The target was a YdhG-like domain-containing protein from Micrococcales.

Target sequence: MAPANQVSIADIMTALDAQTAEQVQLLRDIIGSLDADLIEHVKWNAPSYVLDGEDRITMNLRNKEGVVKLVLHMGATRPEEKKGAPVLADDEGLVAWASDIRGLIAFADAHDIRAKEPALRRVLVGWLAIDHRAPGS

Starting nanobody, numbered sequentially along its chain: EVQLVESGGGLVQPGGSLTLSCAASGSSISDSLLAWYRQAPGKKRELVAGINSFLLKNYADSVKGRFTISRDNAKNSVYLQMNSLRAEDTAVYYCAVGDQEILSMEHWGQGTLVTVSS

Here is the predicted structure of the unmutated complex.
Amino acid sequence: MAPANQVSIADIMTALDAQTAEQVQLLRDIIGSLDADLIEHVKWNAPSYVLDGEDRITMNLRNKEGVVKLVLHMGATRPEEKKGAPVLADDEGLVAWASDIRGLIAFADAHDIRAKEPALRRVLVGWLAIDHRAPGS
Amino acid sequence: EVQLVESGGGLVQPGGSLTLSCAASGSSISDSLLAWYRQAPGKKRELVAGINSFLLKNYADSVKGRFTISRDNAKNSVYLQMNSLRAEDTAVYYCAVGDQEILSMEHWGQGTLVTVSS
Repeated sequence: MAPANQVSIADIMTALDAQTAEQVQLLRDIIGSLDADLIEHVKWNAPSYVLDGEDRITMNLRNKEGVVKLVLHMGATRPEEKKGAPVLADDEGLVAWASDIRGLIAFADAHDIRAKEPALRRVLVGWLAIDHRAPGS
Repeated sequence: EVQLVESGGGLVQPGGSLTLSCAASGSSISDSLLAWYRQAPGKKRELVAGINSFLLKNYADSVKGRFTISRDNAKNSVYLQMNSLRAEDTAVYYCAVGDQEILSMEHWGQGTLVTVSS
């Protein structure tokens, strides 16, 4: 049975203003080039990226700051320690951590994305290398 | 501390409808991510539907076109209209409130049982 109201990535891109669309496309290009076997799909009316059955990166395109953000997360299988140290040892100062396995990366605009790209690639490669099913001990 | 109370569960035949309600107390949910999750016996809890403070909705593929989430901030409540119910929709349904910035669910209700059986 096909969902009657499924929104595609193309639909999302068409609905965005030009500046936001440019930022989202830059991030899609970066994430898609990581050679990490990610599956891109839609969550929360935004691109989201699945590795080994769990969403690991989800874009946040509507928020109080009015900027594009990446949410780094690991699904429900791995226990989350809100006061624990981040499991990613080197985030290059890019991530605002809310727990040991949940954080945000925010971008001011497309220029900021381009300026951060080398560090972002390293951070995302490291993030995706962490097994979301492993105990956090 | 927010408290969540679900209601509206019960026994219904396949093809039937139910409306679930969740009333929050202790704090306003107006700026919150609201969601319904379900857990069937022997399965992991799964997201059914979510709605944020901007009224952006998210549905599981298995319920799209059949279920509708809504919120009423004045009543501090969230609802799930379930139509065209199937046996596989049988589960305990949980209301949840979370942080829409980080997609994290912070508070859970006790659950309400929905049984779809002929």

All structures and binding effects described here were computed, and none was measured.

The first variant combined Leu33Tyr in the nanobody's CDR1 with Glu101Lys in CDR3. Leu33 had rested against target Trp44, while Glu101 had formed a salt bridge with target Lys69, touched Leu104 and lain near Glu65. The pair was predicted to destabilize the complex greatly, and the starting design remained the incumbent. No reliable binding pose emerged. Repulsion from Lys69 and crowding at Trp44 were both plausible causes.

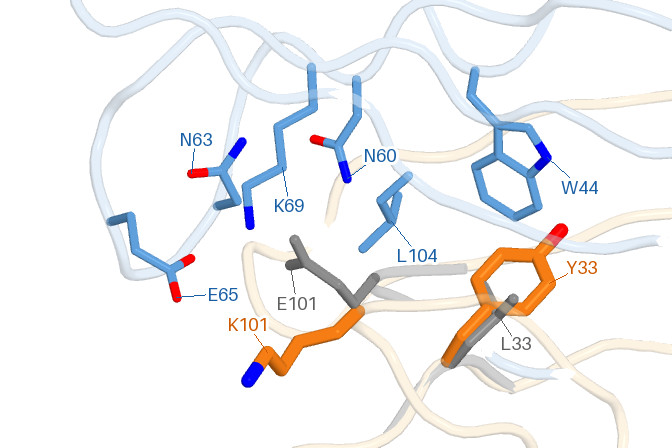
Glu101Lys and Leu33Tyr laid onto the earlier pose near target Trp44, Glu65 and Lys69, with old side chains gray, new ones orange and target residues blue. Dashes in these pictures mark polar contacts in a single prediction; the text goes by what most predictions agree on, which may be fewer bonds.

Asn58Val in CDR2 was paired with Leu103Ile in CDR3. Both original residues had touched target Trp44, and Leu103 had also reached Thr58 and Val71. The variant was expected to be a weaker binder. Val58 added contact with target Asn45, and contacts appeared elsewhere, but Ile103 lost Thr58. Either β-branched replacement may have fitted poorly around Trp44.

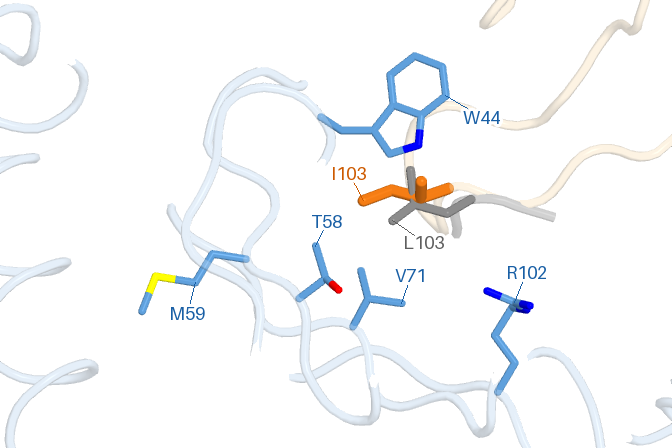
Leu103Ile beside target Trp44, Thr58 and Val71.

Glu101Asp and Leu103Phe shortened the acid facing target Lys69 and enlarged the residue lying against Trp44, Thr58 and Val71. Together they were computed to be favorable, and both entered the incumbent. Asp101 kept the salt bridge and, like its neighbor Gln100, gained a backbone hydrogen bond to target Asn60. Phe103 extended its packing to Asn60 but gave up a backbone hydrogen bond to target Arg102. A closer fit around Asn60 may have outweighed the losses, although neither edit could be credited alone.

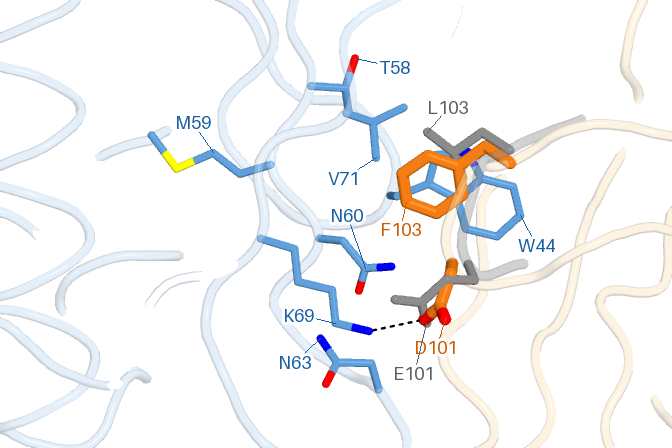
Glu101Asp and Leu103Phe with target Trp44, Asn60, Lys69 and Val71.

Ser104Arg replaced a small CDR3 residue that had touched target Arg102. Predicted affinity was essentially unchanged, and the edit was not kept. The arginine formed a salt bridge with target Glu80 and a hydrogen bond to the backbone of Ala98, but it also approached the target's positive Lys82 and Arg102. Attraction and repulsion probably offset each other.

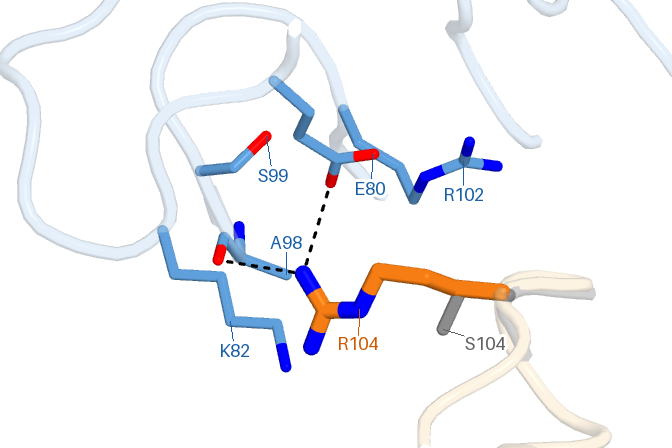
Ser104Arg among target Glu80, Lys82, Ala98 and Arg102.

Phe103His changed the ring that had packed against target Trp44, Thr58, Asn60 and Val71. This edit was expected to reduce affinity sharply. Of those partners, histidine retained only Trp44, and a new salt bridge from binder Asp31 to target Lys64 did not compensate. The smaller, more polar ring apparently could not fill this largely nonpolar site.

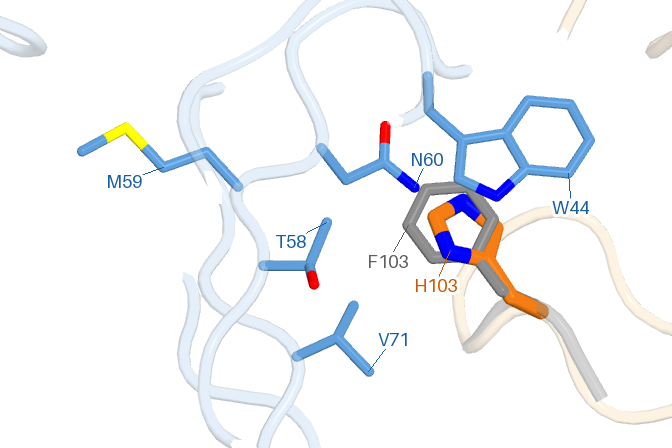
Phe103His with target Trp44, Thr58, Asn60 and Val71.

Asp101Glu and Phe103Ile revisited the partner of target Lys69 and the ring between target Trp44 and Val71. The combination was computed to be unfavorable. Glu101 preserved the salt bridge, but Ile103 did not reach target Asn60, and binder Phe54 and Leu56 lost contacts as well. The changes in CDR3 may therefore have disturbed the seating of CDR2.

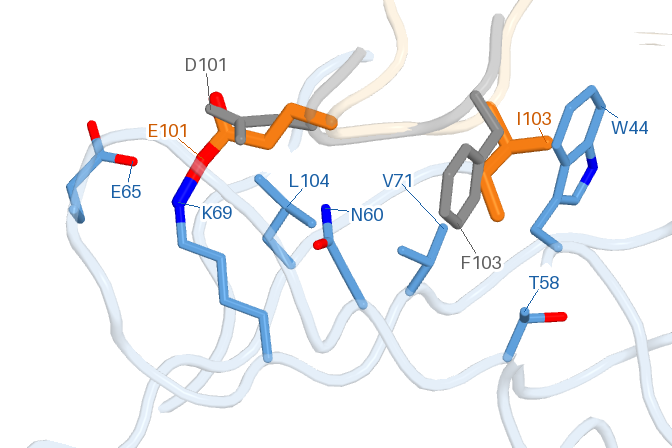
Asp101Glu and Phe103Ile near target Trp44, Asn60, Lys69 and Val71.

Asn58Ile altered a residue that had both packed against target Trp44 and hydrogen-bonded to its backbone. It was predicted to destabilize the complex. Isoleucine maintained the packing without the hydrogen bond, and binder Leu56 lost touch with target Arg62. The polar amide seemed to supply something that added hydrophobic surface could not replace.

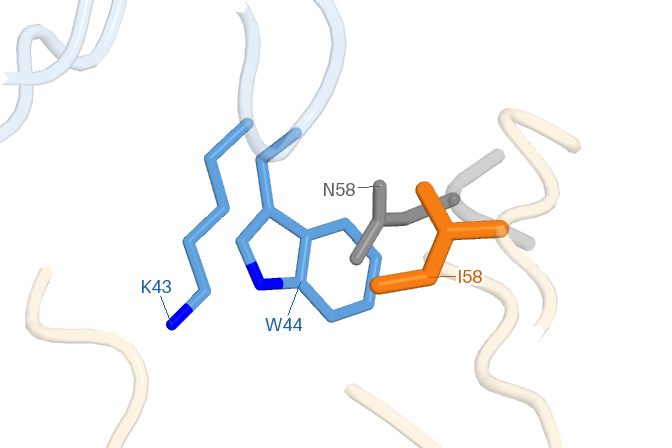
Asn58Ile beside target Lys43 and Trp44.

Leu56Val trimmed a CDR2 side chain that had touched target Trp44, Asn45 and Arg62. The variant was expected to be a stronger binder and became the incumbent. Valine kept Trp44 and Arg62 while releasing Asn45. No new contact explained the gain, though a compact, less flexible side chain may have fitted with less strain.

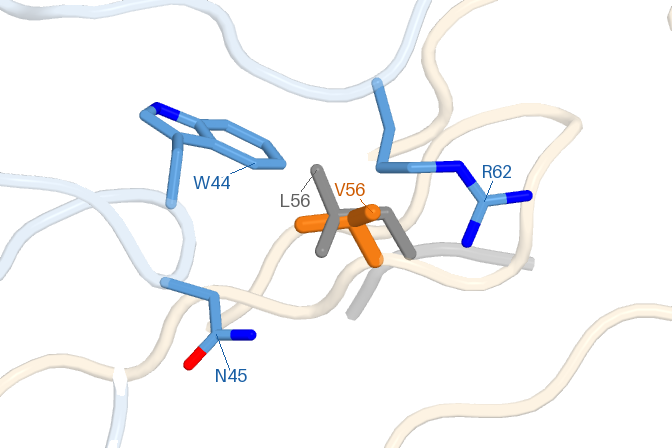
Leu56Val with target Trp44, Asn45 and Arg62.

Leu33Asp and Val56Asp placed acids at two positions that had packed against target Trp44, with Val56 also touching Arg62. They were computed to be highly unfavorable. Asp56 formed a salt bridge with Arg62, but both positions largely withdrew from Trp44, and binder Asn58 lost its hydrogen bond. The ion pair probably could not repay the loss of nonpolar cover around the indole ring.

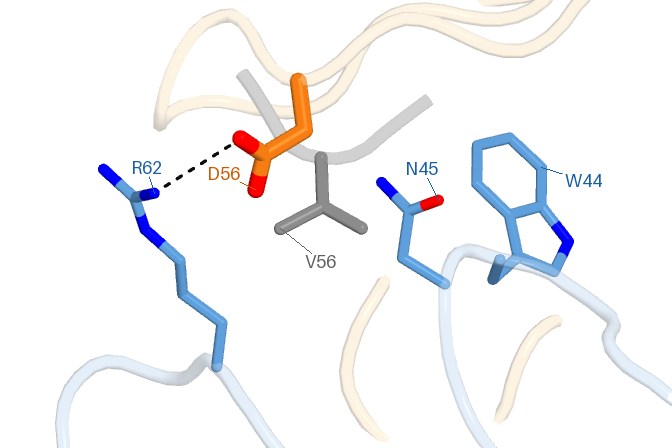
Val56Asp with target Trp44, Asn45 and Arg62.

Val56Trp put a large aromatic group where valine had met target Trp44 and Arg62. The edit was expected to reduce affinity greatly. The new ring lay against target Asn45, Leu61 and Arg62 and no longer touched Trp44. Read alongside the leucine and aspartate variants, this suggested a site suited to a small nonpolar group held against Trp44.

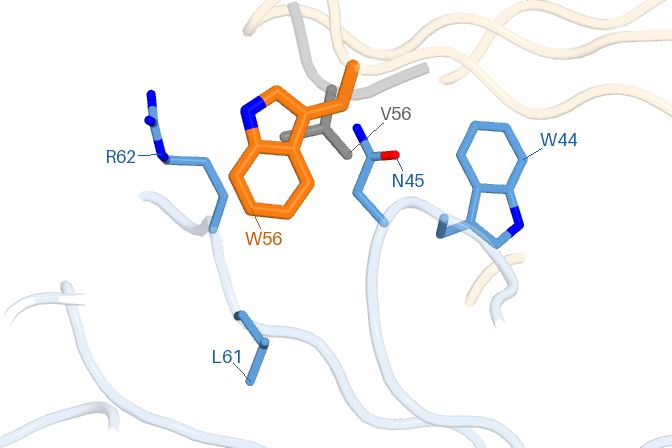
Val56Trp among target Trp44, Asn45, Leu61 and Arg62.

Gly50Ser and Phe54Tyr were made together in CDR2. Gly50 had only grazed target Trp44, whereas Phe54 had lain along the target loop of Arg62, Asn63 and Lys64. The pair was predicted to destabilize the complex severely. Ser50 reached Trp44, but Tyr54 kept only Arg62, binder Val56 shifted from its partners to target Asn45, and binder Asn58 lost its hydrogen bond. Either added hydroxyl-bearing group could have displaced CDR2.

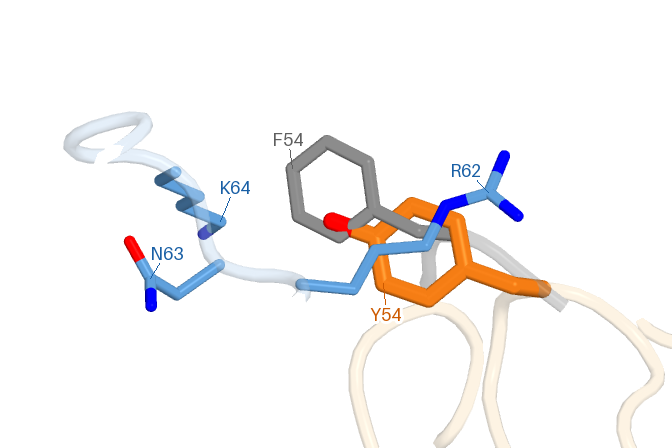
Phe54Tyr beside target Arg62, Asn63 and Lys64.

Phe54Tyr was next combined with Gln100Leu, changing the ring on that same target loop and a CDR3 residue that had made a backbone hydrogen bond to target Asn60. This variant was expected to be a much weaker binder. It could not be placed reliably on the target, so contacts offered no explanation. Tyr54 came under suspicion as the edit shared with the preceding variant, but it was never tested alone.

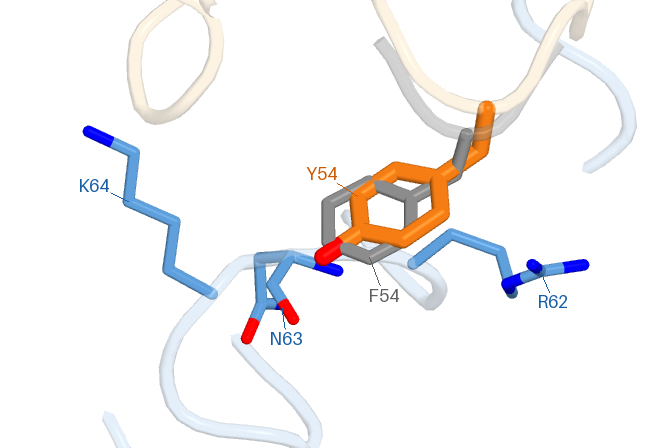
Phe54Tyr and the target loop residues Arg62, Asn63 and Lys64.

Ile51Phe in CDR2 accompanied Asp101Ile. Ile51 had scarcely contacted target Trp44, while Asp101 had engaged target Lys69 and Asn60. The edits were computed to be strongly unfavorable, and the modelled pose was uncertain. Isoleucine could not form the salt bridge, and the bulkier Phe51 might also have disturbed the nanobody's own packing.

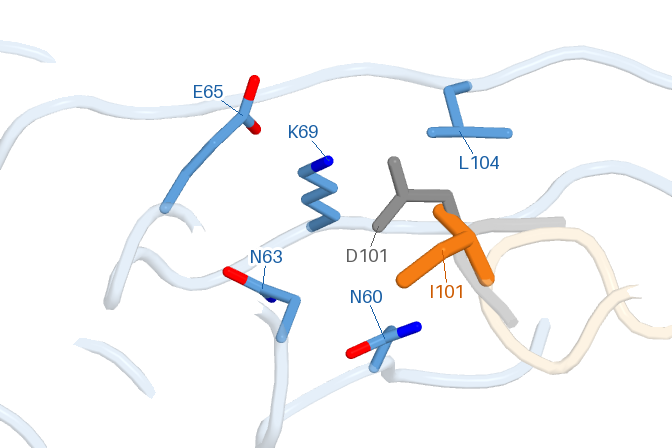
Asp101Ile near target Asn60, Glu65 and Lys69.

Tyr59Arg changed a CDR2 residue with no persistent target contact, and Phe103Leu replaced the ring against target Trp44, Thr58, Asn60 and Val71. Together they were expected to reduce affinity. Arg59 touched target Asn5, while Leu103 recovered the backbone hydrogen bond to Arg102 but lost Asn60. This was consistent with a benefit from phenylalanine's broader reach, although Arg59 may have contributed to the decline.

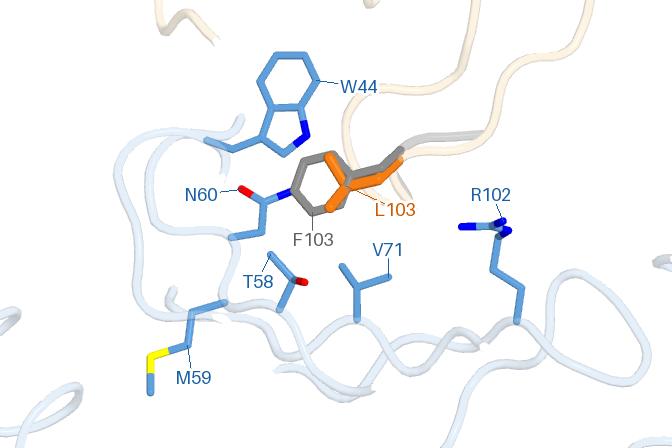
Phe103Leu with target Trp44, Asn60, Val71 and Arg102.

Phe54Glu and Phe103Arg substituted charges for the rings on the target's Arg62 loop and in the site beside Trp44. The variant was predicted to destabilize the complex. Glu54 touched only Arg62, and Arg103 held target Trp44 and Asn60 but lost Thr58 and Val71. Reduced nonpolar packing was a likely cause. The penalty was milder than with histidine at 103, perhaps because the longer arginine still reached Asn60 and nearby CDR3 residues gained contacts.

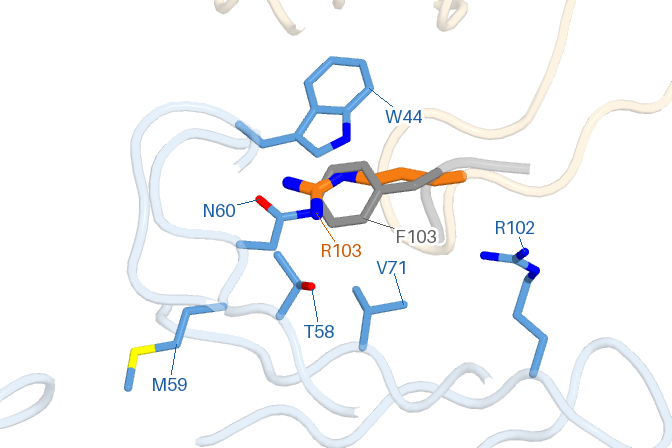
Phe103Arg with target Trp44, Thr58, Asn60 and Val71.

Asn52Thr in CDR2 was combined with Ser104Met. Asn52 had only brushed target Trp44 and Arg62, and Ser104 had rested on Arg102. The pair was predicted to stabilize the complex, and both edits passed into the incumbent. Thr52 now packed against Trp44, while Met104 stayed on Arg102. Threonine may have improved the enclosure of the indole, and methionine may have covered more of the arginine's aliphatic stem, but their contributions were not separated.

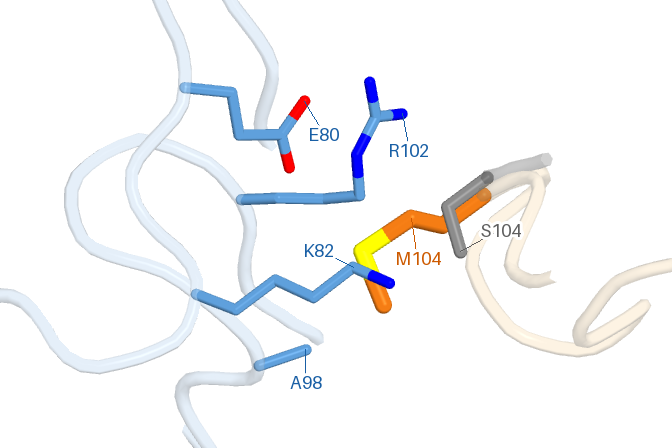
Ser104Met near target Glu80, Lys82 and Arg102.

Ile102Val and Met104Arg altered two CDR3 residues lying against target Arg102. Ile102 had also made a backbone hydrogen bond to it and touched target Leu104. The variant was expected to bind about as well as the incumbent, which was retained. Val102 preserved those contacts and added target Ala98. Arg104 reached target Glu80 and the Ala98 backbone but sat close to the positive Lys82, again suggesting a balance of gains and costs.

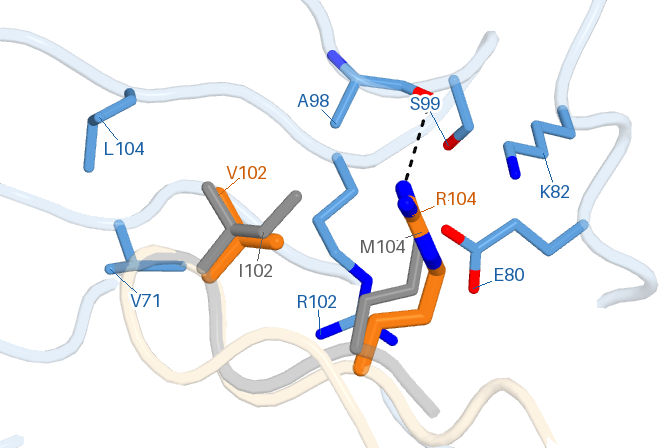
Ile102Val and Met104Arg among target Glu80, Lys82, Ala98, Arg102 and Leu104.

The best design overall carried Asn52Thr, Leu56Val, Glu101Asp, Leu103Phe and Ser104Met. It was expected to be a much stronger binder than the starting nanobody, and its interface was modelled with confidence.

Final sequence: EVQLVESGGGLVQPGGSLTLSCAASGSSISDSLLAWYRQAPGKKRELVAGITSFLVKNYADSVKGRFTISRDNAKNSVYLQMNSLRAEDTAVYYCAVGDQDIFMMEHWGQGTLVTVSS

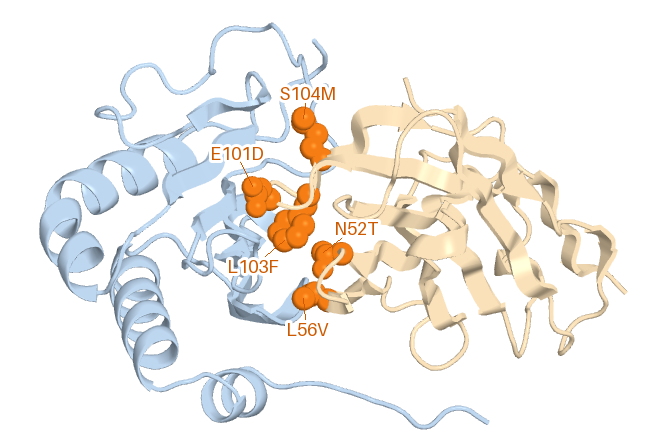
The whole final complex, with the target pale blue, the binder pale orange and side chains that differ from the start as orange spheres.

For this target, the predictions favored a binder that surrounded Trp44, here with Leu33, Thr52, Val56, Asn58 and Phe103. Binder position 56 did best with a small nonpolar side chain, 58 with an amide able to hydrogen-bond to the target backbone, and 103 with a nonpolar ring spanning target Trp44, Asn60 and Val71. Around this core, the favored designs kept phenylalanine at 54 against the target's Arg62 loop, an acid at 101 facing Lys69, and CDR3 backbone hydrogen bonds to Asn60 and Arg102. Binder positions 102 and 104 appeared more tolerant, accepting isoleucine or valine at the former and serine, methionine or arginine at the latter.

The clearest things to avoid, each tested alone, were tryptophan at binder position 56, isoleucine at 58 and histidine at 103. Paired edits also argued against acids beside target Trp44, tyrosine at 54 and removal of the charge at 101. A new salt bridge brought no predicted benefit when it came with nearby like charges or with lost packing around Trp44.